# Mutating a nanobody against a Georgenia hexapeptide repeat protein

The target is a transferase family hexapeptide repeat protein from Georgenia, or possibly one domain of it. The site combines strands bearing hydrophobic and aromatic side chains with loops rich in aspartate and arginine.

Target: MRPTHVELEDDDGTVLRYFHHDNGGGLVESSASVHPTAFVAAGAYVDPGAQVGAGARVGAGAWIDRRAVVGEGAVVGQDAHVGRRAVVGPDAVVGPRARIGQDARIGSRVSVPVDSQVEAGAAIAVARRQGGIGTAA

Starting nanobody: DVQLVESGGGLVQPGGSLRLSCAASESISGIRRLAWYRQGPGEQRELVAVIFRRGSANYADSVKGRFTISRDNAKNMVYLLMSNLRPEDTAVYYCNRMPPSPWGQGTQVTVSS

Co-folded model of the target and the binder:
Amino acid sequence: MRPTHVELEDDDGTVLRYFHHDNGGGLVESSASVHPTAFVAAGAYVDPGAQVGAGARVGAGAWIDRRAVVGEGAVVGQDAHVGRRAVVGPDAVVGPRARIGQDARIGSRVSVPVDSQVEAGAAIAVARRQGGIGTAA
Amino acid sequence: DVQLVESGGGLVQPGGSLRLSCAASESISGIRRLAWYRQGPGEQRELVAVIFRRGSANYADSVKGRFTISRDNAKNMVYLLMSNLRPEDTAVYYCNRMPPSPWGQGTQVTVSS
């Protein structure tokens, strides 16, 4: 069953409210900022304070963690995790099941391979050819 | 990442009870939100219940009052006690964090006469 929104009360009484995003049906917490033209697939979550820019696409099961930023036109693959306060630059591609560590910064148009892990705080500023994890500029 | 293995599923009559278990490969005490999900034939996987680190629990409306989620941080276990089961509870049940990480195999629950 899928309710119109999901309410969770945590241990200290804070209520989190997730609403279905019109474009794709994914869950967006009430304090997140998701542009109407962004696609957030069903089964994806956008957590408190996160931002998802115009034209971005967030795949099924993906997790946009607290205060993370997904730039305009960026693609976050299925089941990927964009860690707390991480930044995915415009038109970047985060491959399926990739894990972007907290505070990591992925540069514009950079591709992060499927199943890869980007360390917390890492900066990948230069686009690379298909394959391994990019190197910071 | 913690690996979570579900067990305890089976065939049960309507109105019956069943207890599912979820064993973690490592400590769950730091995992803020643990949950049970289920997926019926041809359906999307849905959230059933969520339990926070210190025990606050939240339930989907369809199971509220019939299901109880619990966690034992010392034993690295998550449980789902299901009572007054109905045919529509038939599904593969999965344990995971919320939001989920990679899925385990799940455990089948079938409610049928």

All structures and binding effects here come from computer modelling, not experiment. Numbering runs sequentially along each chain, without an antibody scheme. Each candidate is made from the best design so far and compared with it.

## 1. Position 33

With tyrosine in place of Arg33 in CDR1, the nanobody is predicted to bind much more weakly. The arginine hydrogen-bonds to the target's Tyr18 and forms a salt bridge with its Asp47. The candidate has no reliable pose, but tyrosine cannot supply that charge, which may explain the loss.

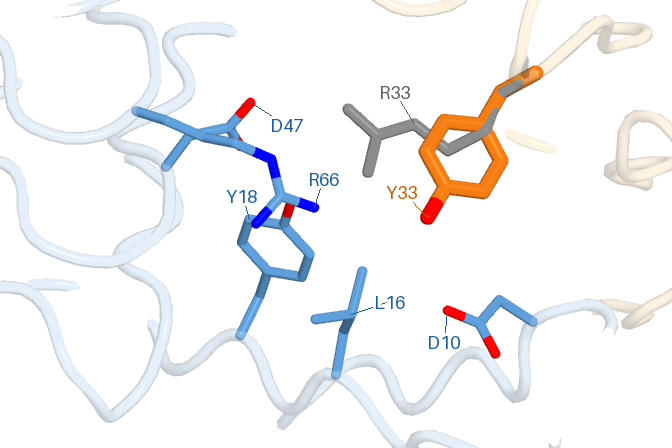
Tyrosine (orange) in place of Arg33 (gray), overlaid on the earlier pose, with target Tyr18, Asp47 and Arg66 (blue). Each close-up shows one of several predicted models, with close polar atoms joined by dashes; the discussion ignores those that don't recur across predictions.

## 2. Positions 53, 56 and 97

Phenylalanine in place of Arg53, glutamate in place of Ser56 and tyrosine in place of Arg97 give a large predicted loss. Ser56 in CDR2 hydrogen-bonds to the target's Asp11, so glutamate there could be repelled. With three mutations and an uncertain pose, that is only a guess.

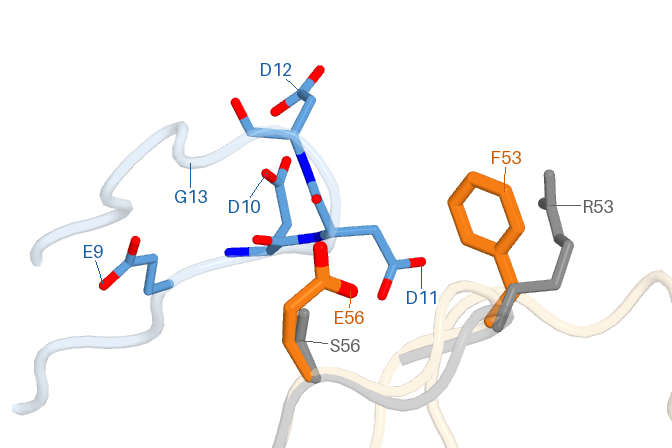
Phenylalanine 53 and glutamate 56 on the earlier pose, near target Asp10, Asp11 and Asp12.

## 3. Positions 56, 100 and 102

Predicted affinity is lower with tyrosine in place of Ser56, arginine in place of Pro100 and serine in place of Pro102. Pro100 rests against the target's Tyr45, while Pro102 makes no lasting contact. Removing two prolines might loosen CDR3, though no dependable structure emerges.

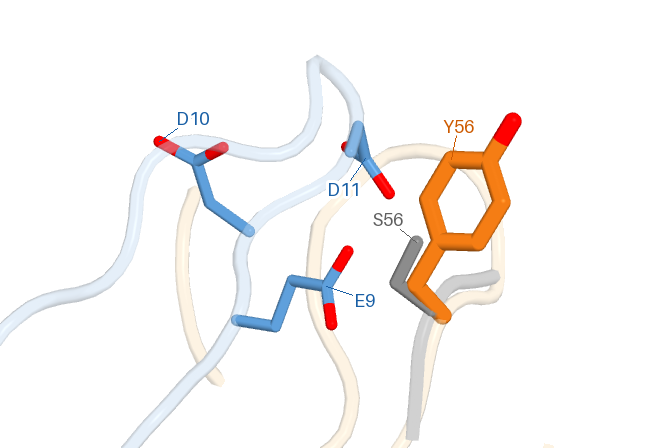
Tyrosine 56 on the earlier pose, beside target Glu9, Asp10 and Asp11.

## 4. Positions 52, 55 and 97

Asparagine in place of both Phe52 and Gly55, with threonine in place of Arg97, is far inferior by the score. Phe52 lies along the target from Leu8 to Asp11, and Gly55's backbone bonds to Asp11. The model cannot place this candidate; losing the ring or glycine's flexibility could each matter.

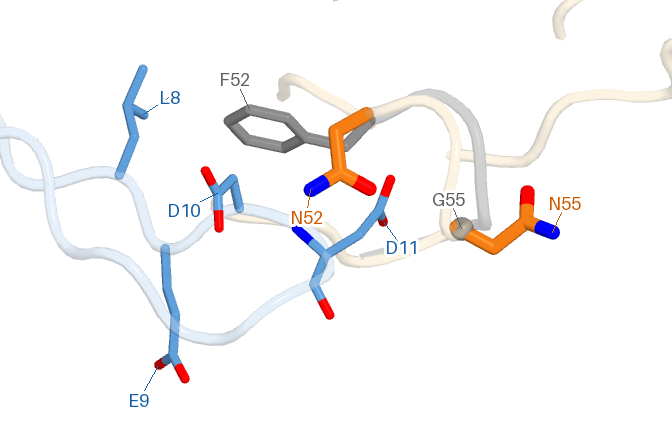
Asparagines 52 and 55 on the earlier pose, with target Leu8 through Asp11.

## 5. Position 58

Tyrosine in place of Asn58 is expected to hurt badly. This CDR2 asparagine touches the target's Leu8 and hydrogen-bonds to the backbone of its Glu9. The new pose is unresolved, but a bulky ring probably cannot reproduce a small amide's bond to the strand.

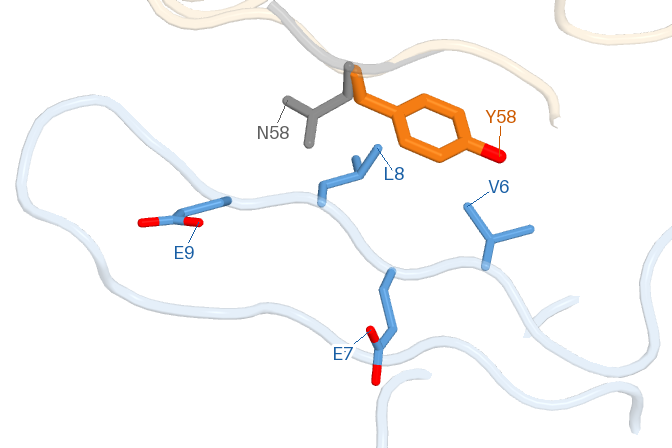
Tyrosine 58 on the earlier pose, next to target Val6 through Glu9.

## 6. Position 99

Valine in place of Pro99 in CDR3 brings a predicted loss. The proline sits against the target's Tyr45 and Trp63. Valine's placement is uncertain; since it is also hydrophobic, proline's ring shape or rigidity may be what counts.

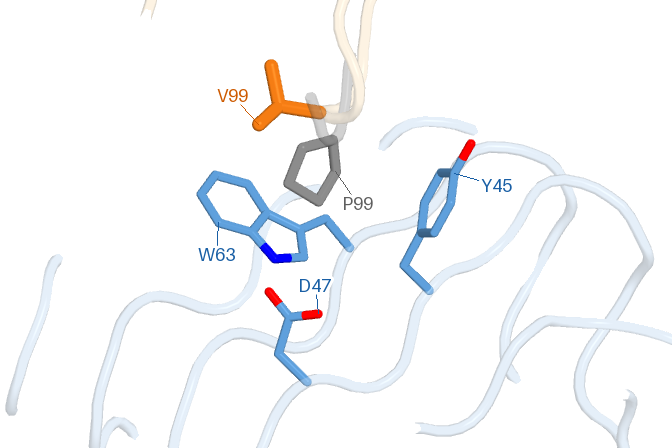
Valine 99 with target Tyr45, Asp47 and Trp63.

## 7. Positions 53, 54 and 58

This candidate has leucine in place of Arg53, glycine in place of Arg54 and aspartate in place of Asn58, and its predicted affinity is much lower. Both arginines bond to the target's Asp11 through their backbones. No trustworthy pose results, but shifting CDR2's charge toward negative plausibly suits this acidic stretch poorly.

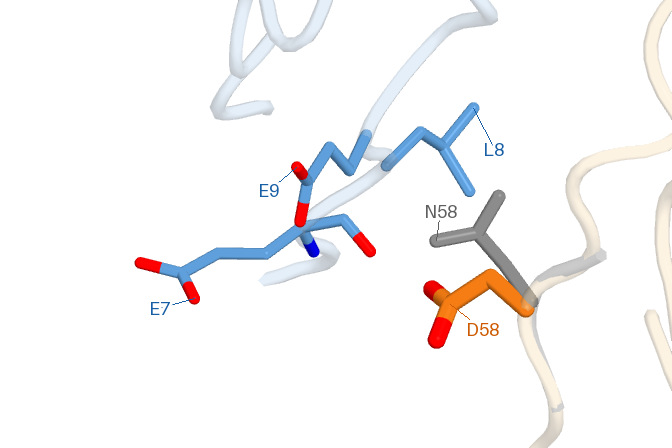
Aspartate 58 on the earlier pose, by target Glu7, Leu8 and Glu9.

## 8. Positions 54, 56 and 58

Glycine in place of Arg54, isoleucine in place of Ser56 and aspartate in place of Asn58 are together predicted to weaken binding greatly. Arg54 and Ser56 both lean on the target's Asp11. The pose is again doubtful, and suspicion falls on the two mutations shared with candidate 7, though neither is tested alone.

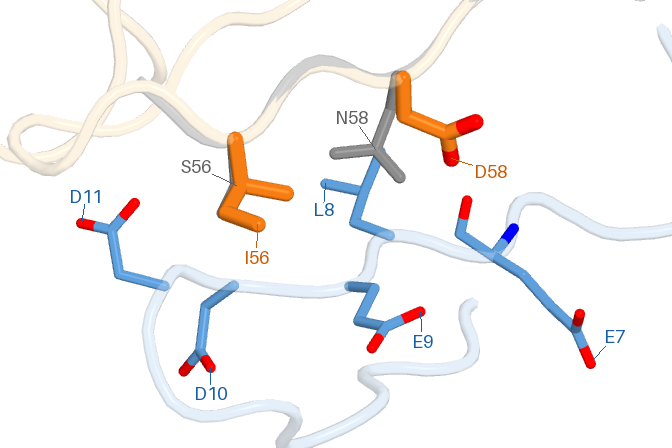
Isoleucine 56 and aspartate 58 on the earlier pose, along target Glu7 through Asp11.

## 9. Position 52

Histidine in place of Phe52 is inferior by the score. It keeps a ring, but a smaller, more polar one, which may cover the target's Leu8 and its neighbours less well. The model offers no firm pose to check this.

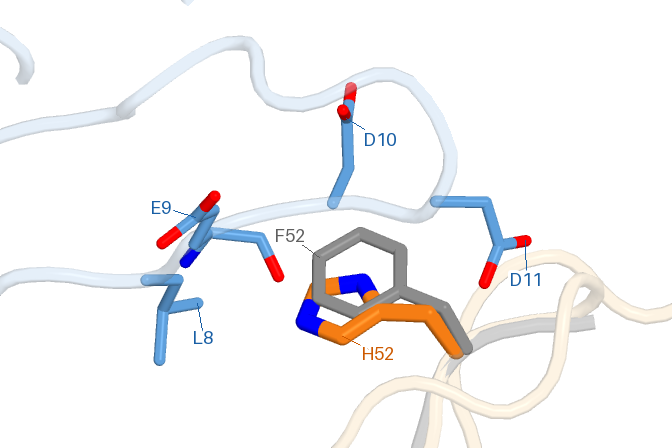
Histidine 52 on the earlier pose, facing target Leu8 through Asp11.

## 10. Positions 50, 97 and 99

Methionine in place of Val50, tryptophan in place of Arg97 and phenylalanine in place of Pro99 produce a steep predicted loss. The original residues contact the target's Leu8, Tyr45 and Trp63. Larger side chains might crowd that surface, but the binding geometry is unsettled.

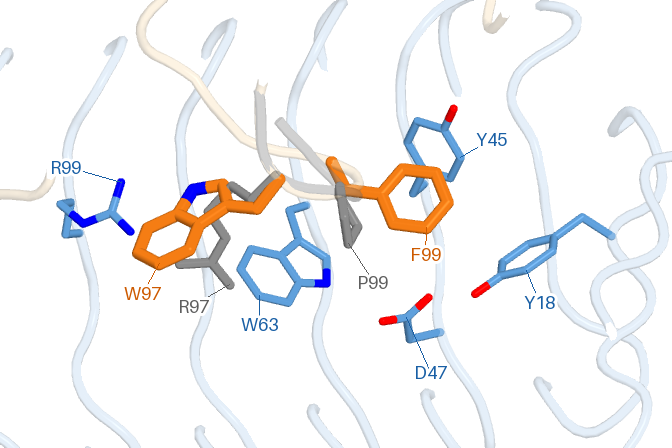
Tryptophan 97 and phenylalanine 99 on the earlier pose, near target Tyr45, Trp63 and Arg99.

## 11. Position 97

With methionine in place of Arg97 in CDR3, the nanobody is predicted to bind more tightly. The arginine touches the target's Trp63 but also sits near its positive Arg99. Methionine makes no persistent contact, so the benefit may be relief of repulsion in this pose. This becomes the best design so far.

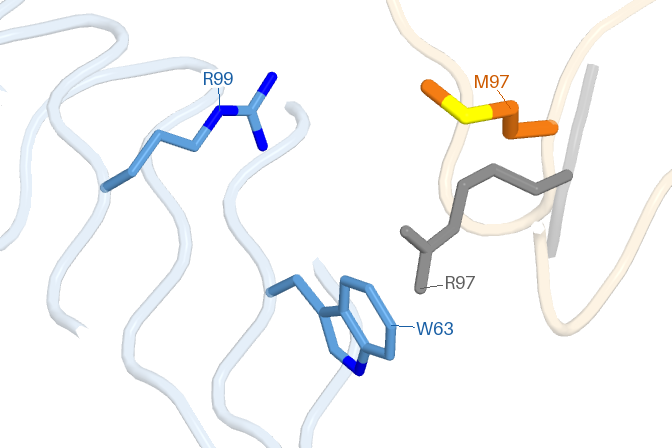
Methionine 97 with target Trp63 and Arg99.

## 12. Position 99

Aspartate in place of Pro99 sharply lowers predicted affinity. It would put a charge where proline meets the target's Tyr45 and Trp63. No convincing pose is found, but, as with valine, the result suggests that proline suits this aromatic patch. The Met97 design stays ahead.

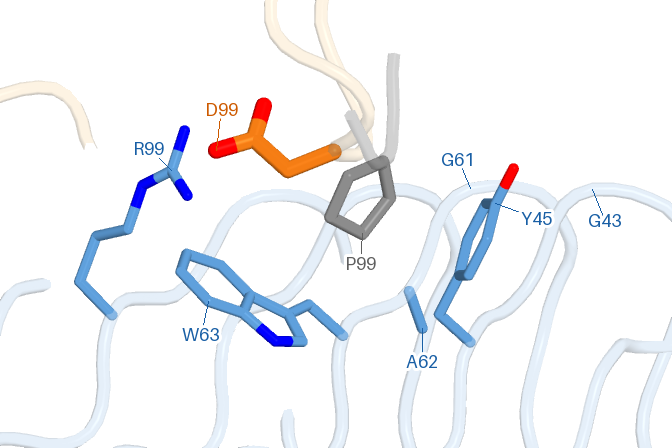
Aspartate 99 on the earlier pose, near target Tyr45, Gly61 and Trp63.

## 13. Position 53

Leucine in place of Arg53 is expected to help. The hydrogen bond to the target's Asp11 survives, as it uses the nanobody's backbone. Elsewhere, Pro100 gains contact with the target's Asp79, Asp1 loses its salt bridge to the target's Arg99, and Phe52 leaves Asp11. These shifts do not clearly explain the gain. Leu53 is carried forward with Met97.

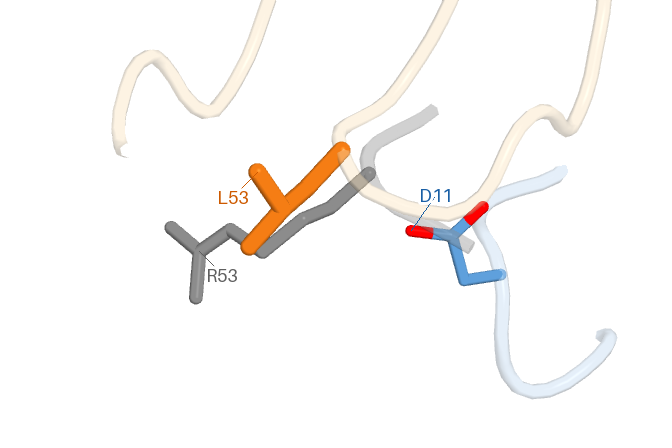
Leucine 53 beside target Asp11.

## 14. Positions 52, 58 and 99

Tryptophan in place of Phe52, serine in place of Asn58 and isoleucine in place of Pro99 are expected to hurt severely. The mutations disturb both the contacts along the target's Leu8 to Asp10 and those of Pro99, now against the target's Trp63 and His81. Each position has already resisted another substitution, and without a credible pose the blame cannot be divided.

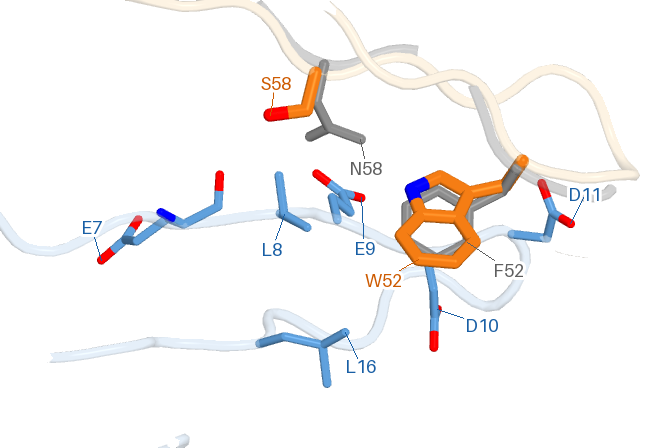
Tryptophan 52 and serine 58 on the earlier pose, along target Glu7 through Asp11.

## 15. Positions 32, 55 and 100

Threonine in place of Arg32, aspartate in place of Gly55 and arginine in place of Pro100 are predicted to bind far more weakly as a set. In the best design so far, Arg32 touches the target's Trp63 and pairs with its Asp65, despite lying near its Arg84. Threonine forfeits that salt bridge, and the new aspartate could repel the target's Asp11. The pose is too uncertain to confirm either idea.

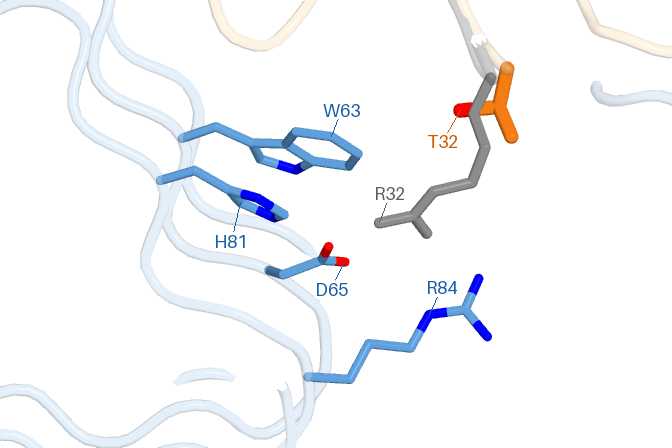
Threonine 32 on the earlier pose, with target Trp63, Asp65, His81 and Arg84.

## 16. Position 97

Arginine in place of Met97, restoring the original residue, gives a large predicted loss. It only grazes the target's Asp79. The nanobody's Met98 trades the target's Trp63 for Leu8, its Pro99 trades His81 for Tyr45, and its Arg32 loses the salt bridge to Asp65. Position 97 may therefore affect how the nanobody seats. The Leu53 and Met97 design is retained.

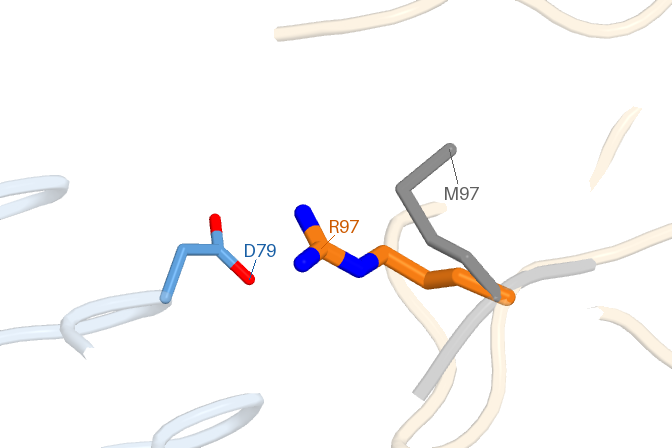
Arginine 97 near target Asp79, with the previous nanobody overlaid on the new pose.

## 17. Positions 56, 97 and 98

Lysine in place of Ser56, arginine in place of Met97 and phenylalanine in place of Met98 give a large predicted gain. Lys56 keeps the backbone bond to the target's Asp11 and lies along Glu9, Asp10 and Asp11, where positive charge should be welcome. Met98 touches the target's Tyr45 and Trp63, whereas Phe98 spans Val6, Leu8, Tyr18 and Tyr45, a hydrophobic patch suited to a ring. Arg97 now rests on Trp63, and the nanobody's Asp1 regains its salt bridge to the target's Arg99.

Because Arg97 alone is predicted to hurt, the gain presumably depends on Lys56, Phe98 or both. All three mutations are kept.

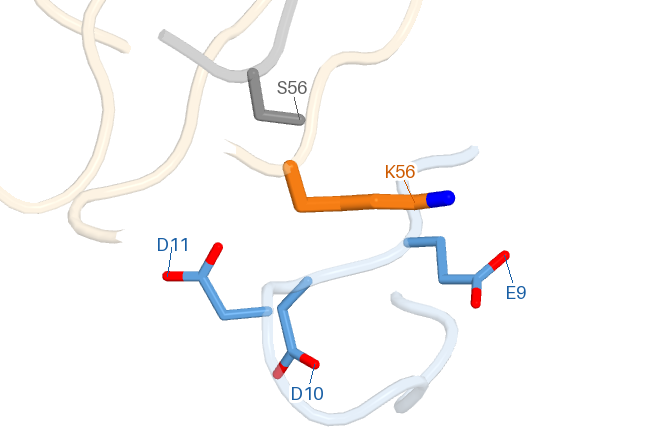
Lysine 56 alongside target Glu9, Asp10 and Asp11.

## What the target asks of a binder

Candidate 17 is the best overall: DVQLVESGGGLVQPGGSLRLSCAASESISGIRRLAWYRQGPGEQRELVAVIFLRGKANYADSVKGRFTISRDNAKNMVYLLMSNLRPEDTAVYYCNRFPPSPWGQGTQVTVSS

It differs from the start by Leu53, Lys56 and Phe98, and is predicted to bind much more tightly, with a confidently modelled interface.

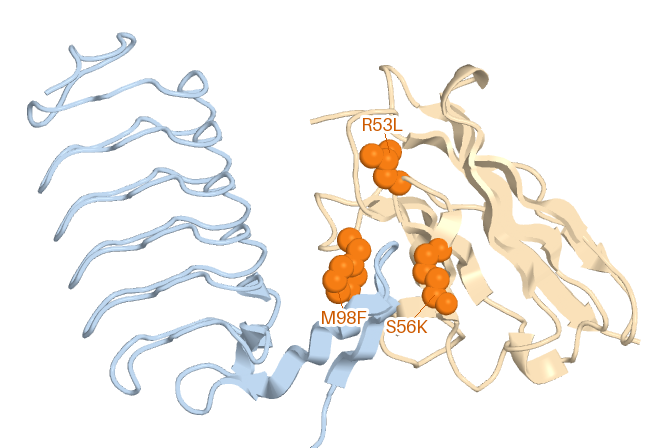
The final complex, with the target pale blue, the nanobody pale orange and the side chains that differ from the start as orange spheres.

Against the target's acidic Glu9 to Asp12 stretch, the predictions favor a CDR2 that bonds to Asp11 through the backbone of positions 53 to 56, with positive Arg54 and Lys56 and flexible Gly55. Position 53 needs no charge. Phe52 and the small amide of Asn58 suit the strand at Leu8 and Glu9, and Arg33 supplies a partner for the target's Tyr18 and Asp47.

On the target's hydrophobic patch, the best prediction has Phe98 spanning Val6, Leu8, Tyr18 and Tyr45, with Pro99 against Tyr45 and Trp63. Position 97 depends on context: methionine is preferred beside Met98, while arginine works alongside Lys56 and Phe98.

The predictions argue against replacing Arg33, Phe52, Asn58 or Pro99. They also discourage acidic residues in CDR2, although that evidence comes only from combined mutations.